The starting design was a 66-residue minibinder whose two helices lay along a helical stretch of its target, a ribbon-helix-helix CopG domain-containing protein from Lactobacillaceae.

Target sequence: MVNKSKKVSTHIELDEDDNLDLQHMAKSEKISKKELIQNIIQSYLHEQRVSELLPNMIDQNHRLAEFLNDVKELLVANSLSLNQIKSLLYEQAGLDDEFNEEAKKILNDDRQTFNDEESGDNE

Starting binder: SSQTKKYIVSTIESIELAESLIAQAAGNKELVKMLKEARKQLKKNLPSLFVIYKEEEKLEKKKKNN

Predicted structure:
């Protein structure tokens, strides 16, 4: 019972020169050609995931964390009314226009997430 | 890697912070909506971070630490 990842057999055709290069590299690294090809594919997919996704996700999460910490500091003051907190957020958002635009994008792209099964007044 | 693990931990901590702030912001519908959206986005990114982390662990173990 060790099959945690599903494996699929796939047939591919390689250019003769590519196949010979892979055989040579595998011999040099003292592994099978199959193992070398698997390592190359795994590294490529990982690099794609890191290069295309990770920087944007990290930046978004960092900005969201900064927003959350700003809200925390305002609420901890306890002397601020909700209107004062709202006013300070608008002022801070003006100083951080990039975050404000990103928040608008999130709200516009995902309207369904505002429906938490509370009463839906559509006005 | 250790850096991706730190991102995962900080993301989880931010989700927990958002949940706490939602409870404290009750009464301000606009603020609660913004906090819930922030929480949702943080939660959406978490699975991808775990995939990247597990791939990095696998690749590091295949590398020879000679």
């Amino acid at each position: 019972m060790v099959n945690k990842s599903k494996k699929v057999s796939t047939h591919i055709e390689l250019d003769e020169d590519d196949n010979l290069d892979l055989q040579h590299m595998a011999k040099s690294e003292k592994i099978s050609k199959k193992e070398l090809i698997q390592n190359i594919i795994q590294s490529y997919l990982h690099e794609q995931r890191v290069s295309e996704l990770l920087p944007n996700m990290i930046d978004q999460n960092h900005r969201l964390a900064e927003f959350l910490n700003d809200v925390k500091e305002l609420l901890v003051a306890n002397s601020l009314s909700l209107n004062q907190i709202k006013s300070l957020l608008y002022e801070q958002a003006g100083l951080d226009d990039e975050f404000n635009e990103e928040a608008k994008k999130i709200l516009n792209d995902d309207r369904q997430t505002f429906n938490d099964e509370e009463s839906g007044d559509n006005e | 890697s250790s850096q991706t693990k730190k991102y995962i931990v900080s993301t989880i901590e931010s989700i927990e912070l958002a949940e706490s702030l939602i409870a404290q912001a009750a009464g301000n519908k606009e603020l609660v909506k913004m906090l819930k959206e922030a929480r949702k986005q943080l939660k959406k990114n978490l699975p991808s971070l775990f995939v990247i982390y597990k791939e990095e662990e696998k690749l590091e173990k295949k590398k020879k630490n000679n």

At one end, the binder's L17, A18, L21, L31, M34, L35 and A38 gathered around a hydrophobic patch formed by target F67, L68 and V71. In the middle, binder L42 and N45 met the stretch from target M57 to L64. Farther along, the second helix faced a more polar surface that included target Q42, H46 and R49. All structures and changes in binding described here were computed, and none was checked by experiment.

The first round tried Q41->F in the binder's second helix, which was predicted to impair binding. Glutamine had formed a hydrogen bond with target Q60, something a phenyl ring cannot reproduce. The variant could not be placed reliably, and the starting sequence remained the working design.

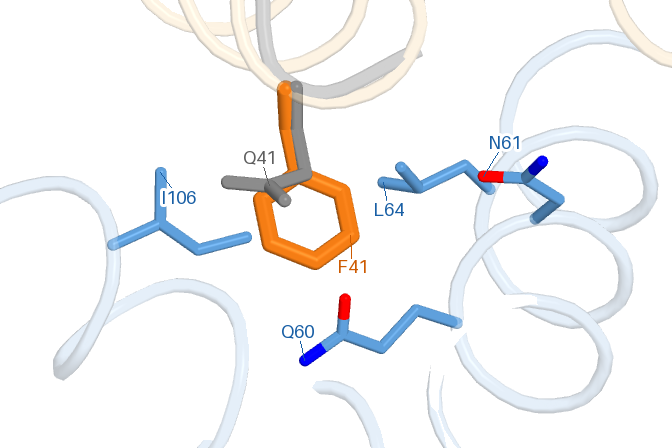
Q41->F is overlaid on the earlier pose, with the old side chain gray, the new one orange, and target residues including Q60, N61 and L64 blue. In every panel, a dashed line is a polar contact in that particular model; the text counts only contacts that most of the models share.

Next came L17->E with N45->L, a pair that underperformed badly in silico and gave no dependable pose. Binder L17 had rested on target L68, while N45 had hydrogen-bonded to target Q60 and N61. Either charge at a hydrophobic contact or the loss of polar bonds could have been responsible.

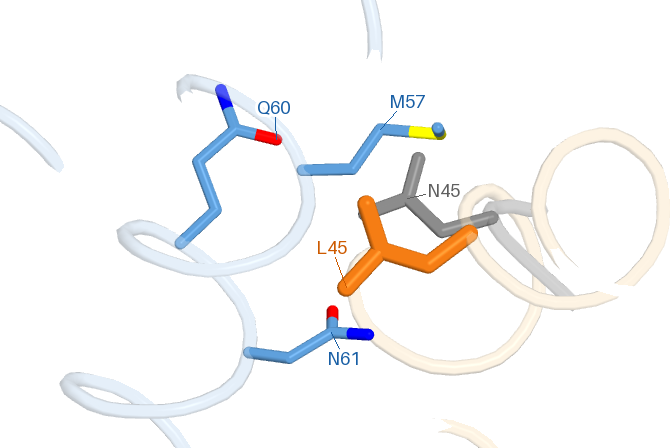
N45->L is overlaid beside target M57, Q60 and N61.

In round three, Y7->Q and S14->N in the first helix were together computed to be favorable. Glutamine kept tyrosine's contact with target I58, and asparagine settled against target A65, which serine had only grazed. The binder also shifted, so the gain could not be assigned to either substitution. Both entered the working design.

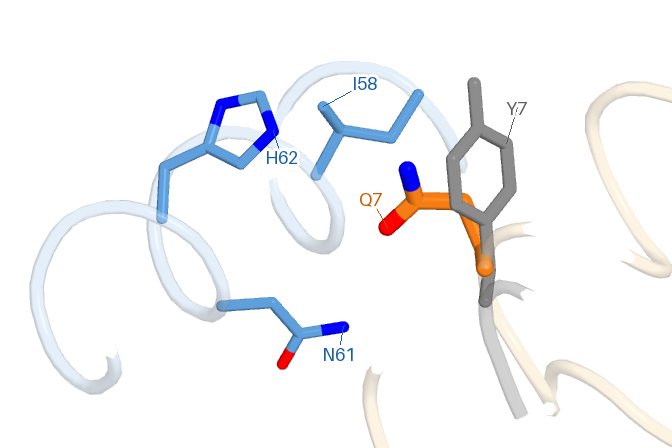
Y7->Q is shown with target I58, N61 and H62.

The combination of L31->W and N45->W was predicted to impair binding severely. Binder L31 had lain against target V71, and N45 against target M57 while bonding to Q60. No credible complex emerged, perhaps because one or both sites lacked room for an indole ring.

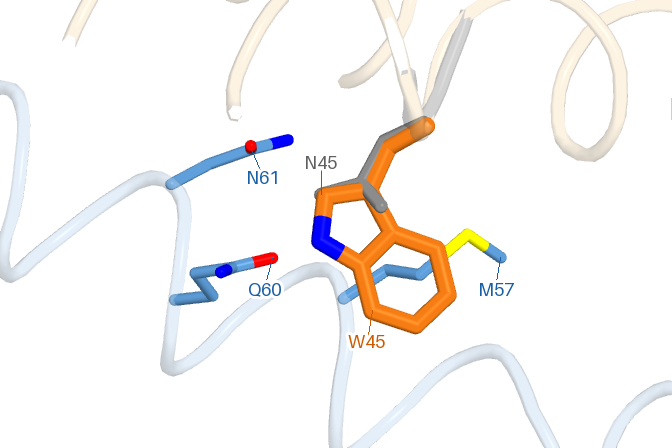
N45->W is superimposed near target M57, Q60 and N61.

Round five combined M34->L, L35->M and L49->W, and underperformed by a wide margin in silico. Binder M34 and L35 had shared target F67, with L35 also reaching V71, and binder L49 had touched target M57. The variant's placement was uncertain although all three stayed hydrophobic, suggesting that shape mattered too.

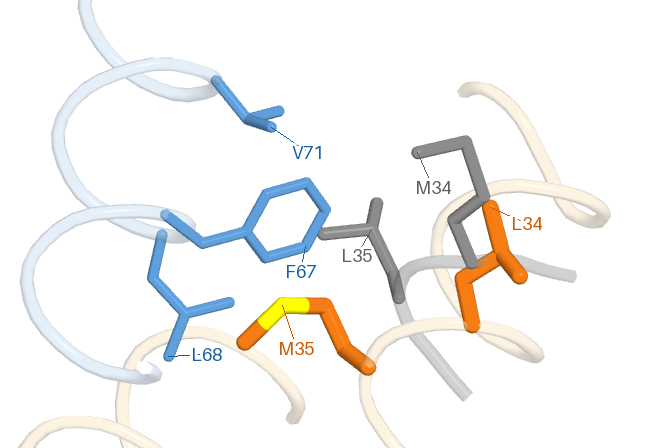
L35->M and M34->L are overlaid beside target F67, L68 and V71.

L21->W with L42->R was computed to be strongly unfavorable. Binder L21 had fitted among target L68, V71 and K72, and binder L42 against target N61 and L64. Crowding at the first site or buried charge at the second was plausible, but there was no trustworthy pose to inspect.

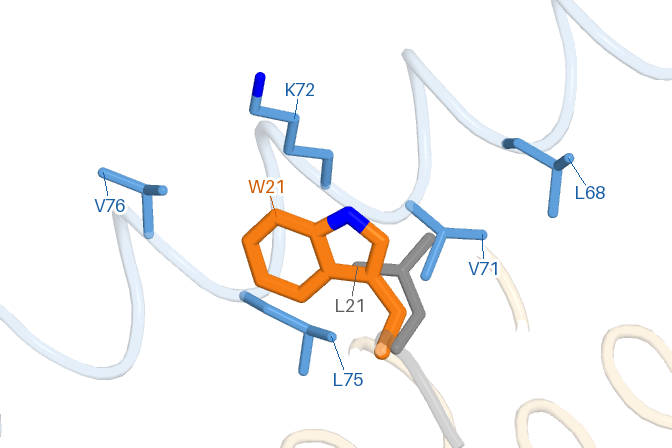
L21->W is superimposed among target L68, V71, K72 and L75.

In round seven, Q7->S and L21->V underperformed the working design in silico. Serine only brushed target I58, while valine kept target V71 and K72 but lost L68. The binder shifted, gaining contacts with target I85 and L89 and losing others, including that of its M34 with target F67. The shorter side chains may have covered the surface less well, and neither was kept.

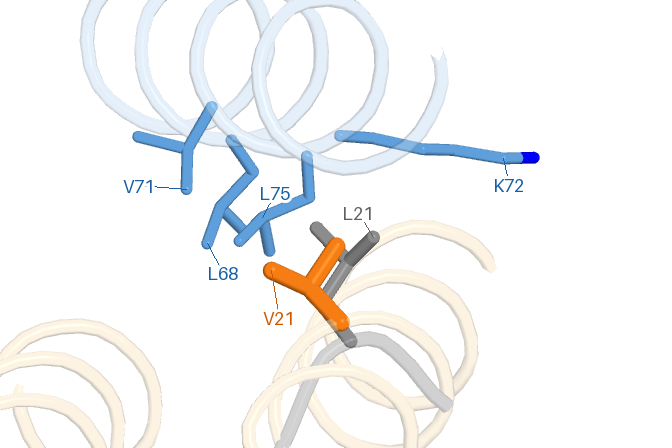
L21->V appears in the new pose with target L68, V71, K72 and L75.

The pairing of L35->R and N45->E was predicted to impair binding greatly, and no reliable pose was found. Arginine put a charge where leucine had met target F67 and V71, and glutamate lengthened and charged the side chain beside target M57 and Q60. Their effects could not be separated.

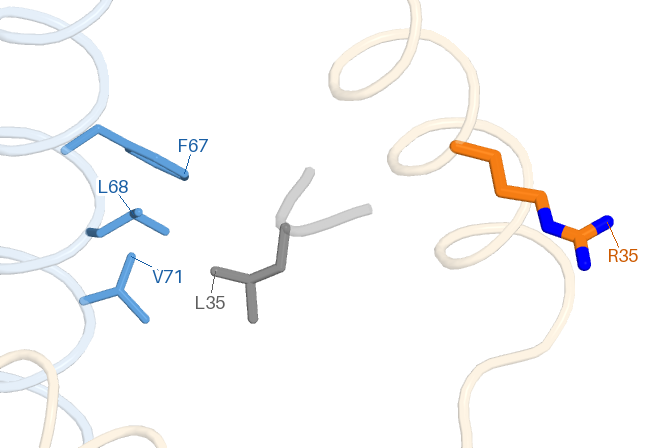
L35->R is overlaid against target F67, L68 and V71.

Round nine made the single substitution N45->D, which outperformed the working design in silico. Like asparagine, aspartate lay against target M57 and hydrogen-bonded to Q60. Nearby, the bond from binder Q41 to target Q60 became a backbone hydrogen bond. Such similar contacts did not explain the gain, although adding charge without changing shape may have helped. D45 was carried forward.

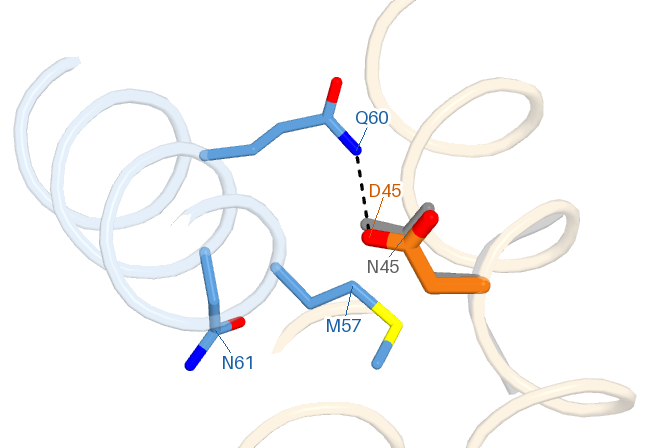
N45->D is shown with target M57, Q60 and N61.

Together, M34->E, L42->A and I52->K were computed to be highly unfavorable. The first two replaced hydrophobic side chains that had covered target F67 and L64, respectively, and the third introduced a positive charge near target R49. Lost packing and repulsion were both possible causes, but the complex could not be modelled with confidence.

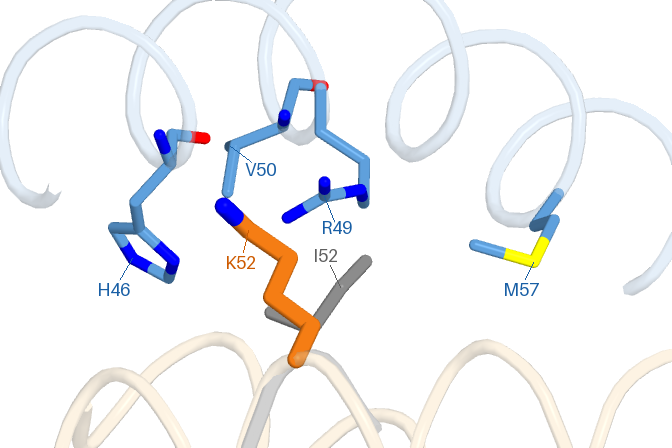
I52->K is superimposed near target H46, R49, V50 and M57.

Round eleven brought K6->R, M34->R and E55->Y, a set predicted to improve binding. Position 6 had no lasting target contact before or after, and R34 merely skimmed target F67, where methionine had packed. Glutamate's salt bridge to target R49 and hydrogen bond to H46 gave way to a tyrosine that lay against target Q42 and H46 and bonded to the backbone of S43.

Elsewhere, binder K58 replaced K62 in bonding to target Q42, and binder A38 and V51 gained packing while L59 lost it. Tyrosine's ring and hydroxyl offered a plausible reason for the gain, though its effect was not isolated. All three substitutions joined the working design.

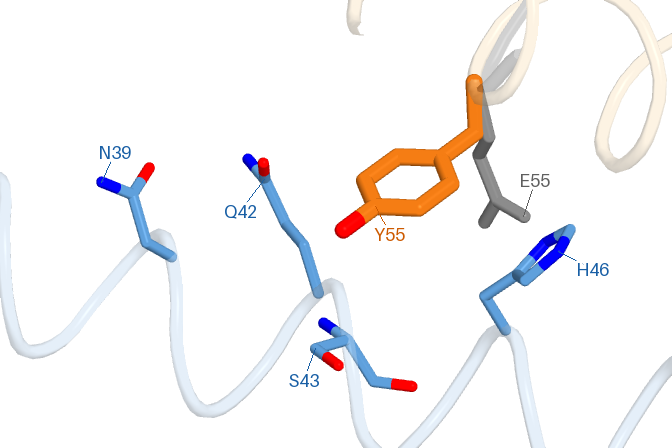
E55->Y appears in the new pose with target N39, Q42, S43 and H46.

Q24->W, in the first helix, was computed to be roughly neutral. Tryptophan covered target L75 and V76, where glutamine had scarcely reached L75, and binder R34 settled onto target F67. The added contact brought no clear predicted benefit, so Q24 stayed.

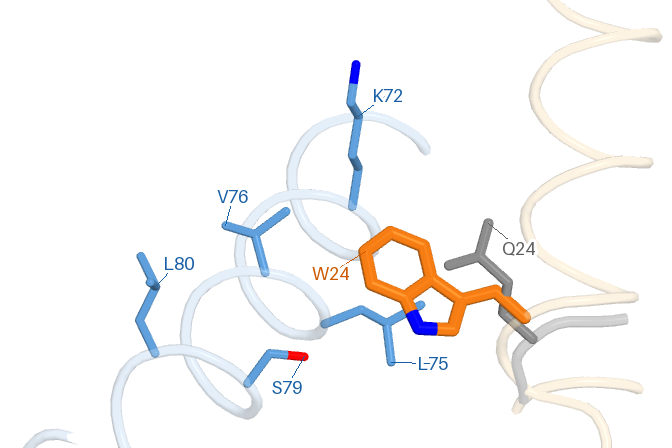
Q24->W is shown with target K72, L75, V76, S79 and L80.

In round thirteen, I52->L alone was predicted to impair binding sharply. Isoleucine had rested against target R49, whereas its isomer left the binder without a convincing pose. Branching close to the backbone may have mattered, but the contacts did not account for so large an effect.

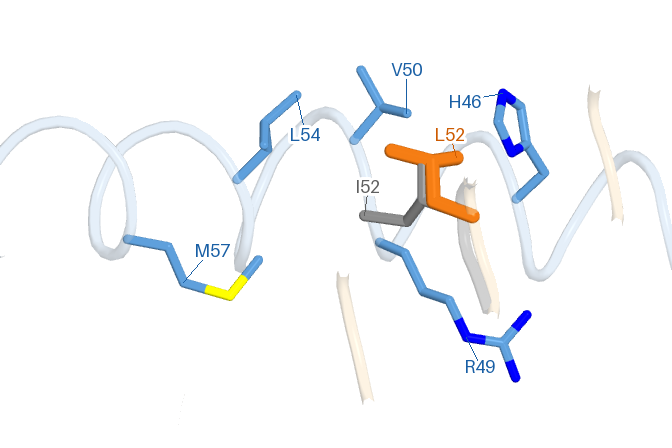
I52->L is overlaid beside target H46, R49, V50, L54 and M57.

A variant carrying K5->L, D45->N and K54->Q underperformed markedly in silico. Position 5 still made no steady contact, and Q54 only grazed target N3. Asparagine kept target M57 and Q60 and added a bond to N61, yet the binder shifted, losing A38's contact with target L64 and Q41's backbone bond to target Q60. The result agreed with the earlier preference for aspartate, though the other substitutions may have contributed.

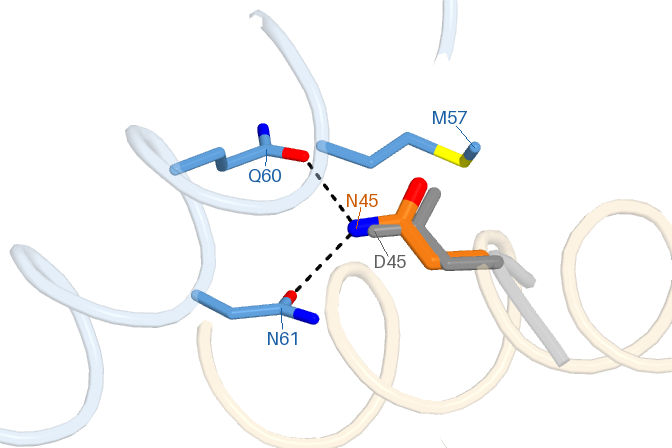
D45->N is shown with target M57, Q60 and N61.

On its own, L35->A was computed to be very unfavorable. Leucine had packed against target F67 and V71, but alanine hardly reached the patch. The pose moved, and binder A38 lost target F67 as binder R34 gained it. A methyl group was probably too small to fill leucine's place.

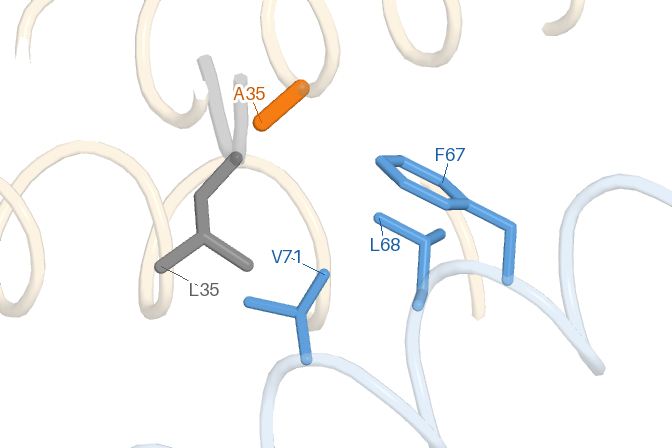
L35->A is shown facing target F67, L68 and V71.

Round sixteen combined A38->M, D45->L and Y55->E, which were predicted to impair binding heavily. Methionine added contact with target L68, leucine gave up the hydrogen bond to target Q60, and glutamate restored the salt bridge to target R49. In the shifted pose, binder L35 lost target F67 and binder K58 lost target Q42. The new contacts apparently did not offset the losses, though no single substitution could be blamed.

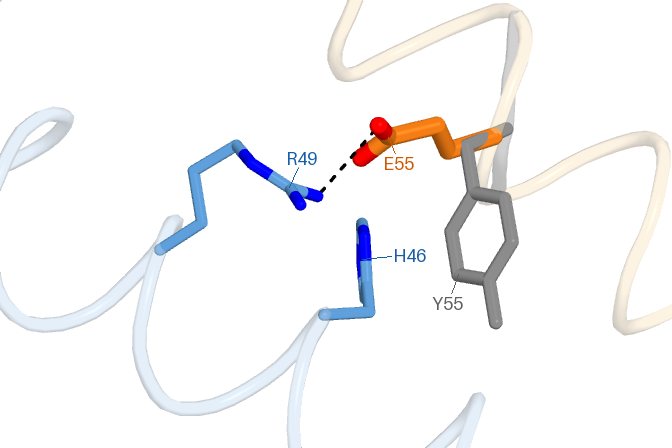
Y55->E appears in the new pose with target H46 and R49.

The best design was therefore the one from round eleven, carrying K6->R, Y7->Q, S14->N, M34->R, N45->D and E55->Y. It far outperformed the starting design in silico, and its interface was modelled with moderate confidence.

Final binder: SSQTKRQIVSTIENIELAESLIAQAAGNKELVKRLKEARKQLKKDLPSLFVIYKYEEKLEKKKKNN

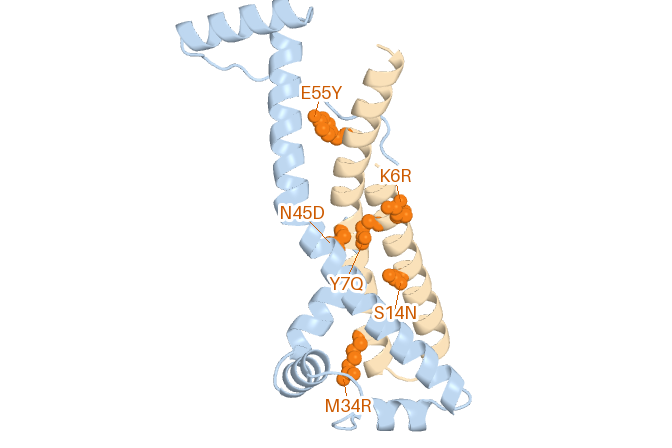
The final complex is shown with the target pale blue, the binder pale orange, and side chains that differ from the start as orange spheres.

The predictions favored a binder that covered target L64, F67, L68 and V71 with well-fitted aliphatic side chains. Leucine at binder position 35 had the most direct support, while the evidence for leucines at 17, 21, 31 and 42 came from combined substitutions. In the middle, they favored a short, acidic D45 against target M57 and Q60, with glutamine rather than phenylalanine at binder position 41. At the polar end, they favored isoleucine at 52 beside target R49. Binder Y55 against target Q42, S43 and H46, and binder Q7 and N14 against target I58 and A65, were supported only as parts of favorable sets.

The changes to avoid, by the same predictions, were shrinking, enlarging or charging the interface leucines, placing longer or nonpolar side chains at 45, and treating leucine as interchangeable with isoleucine at 52. An added salt bridge or a broader contact did not by itself ensure better predicted binding.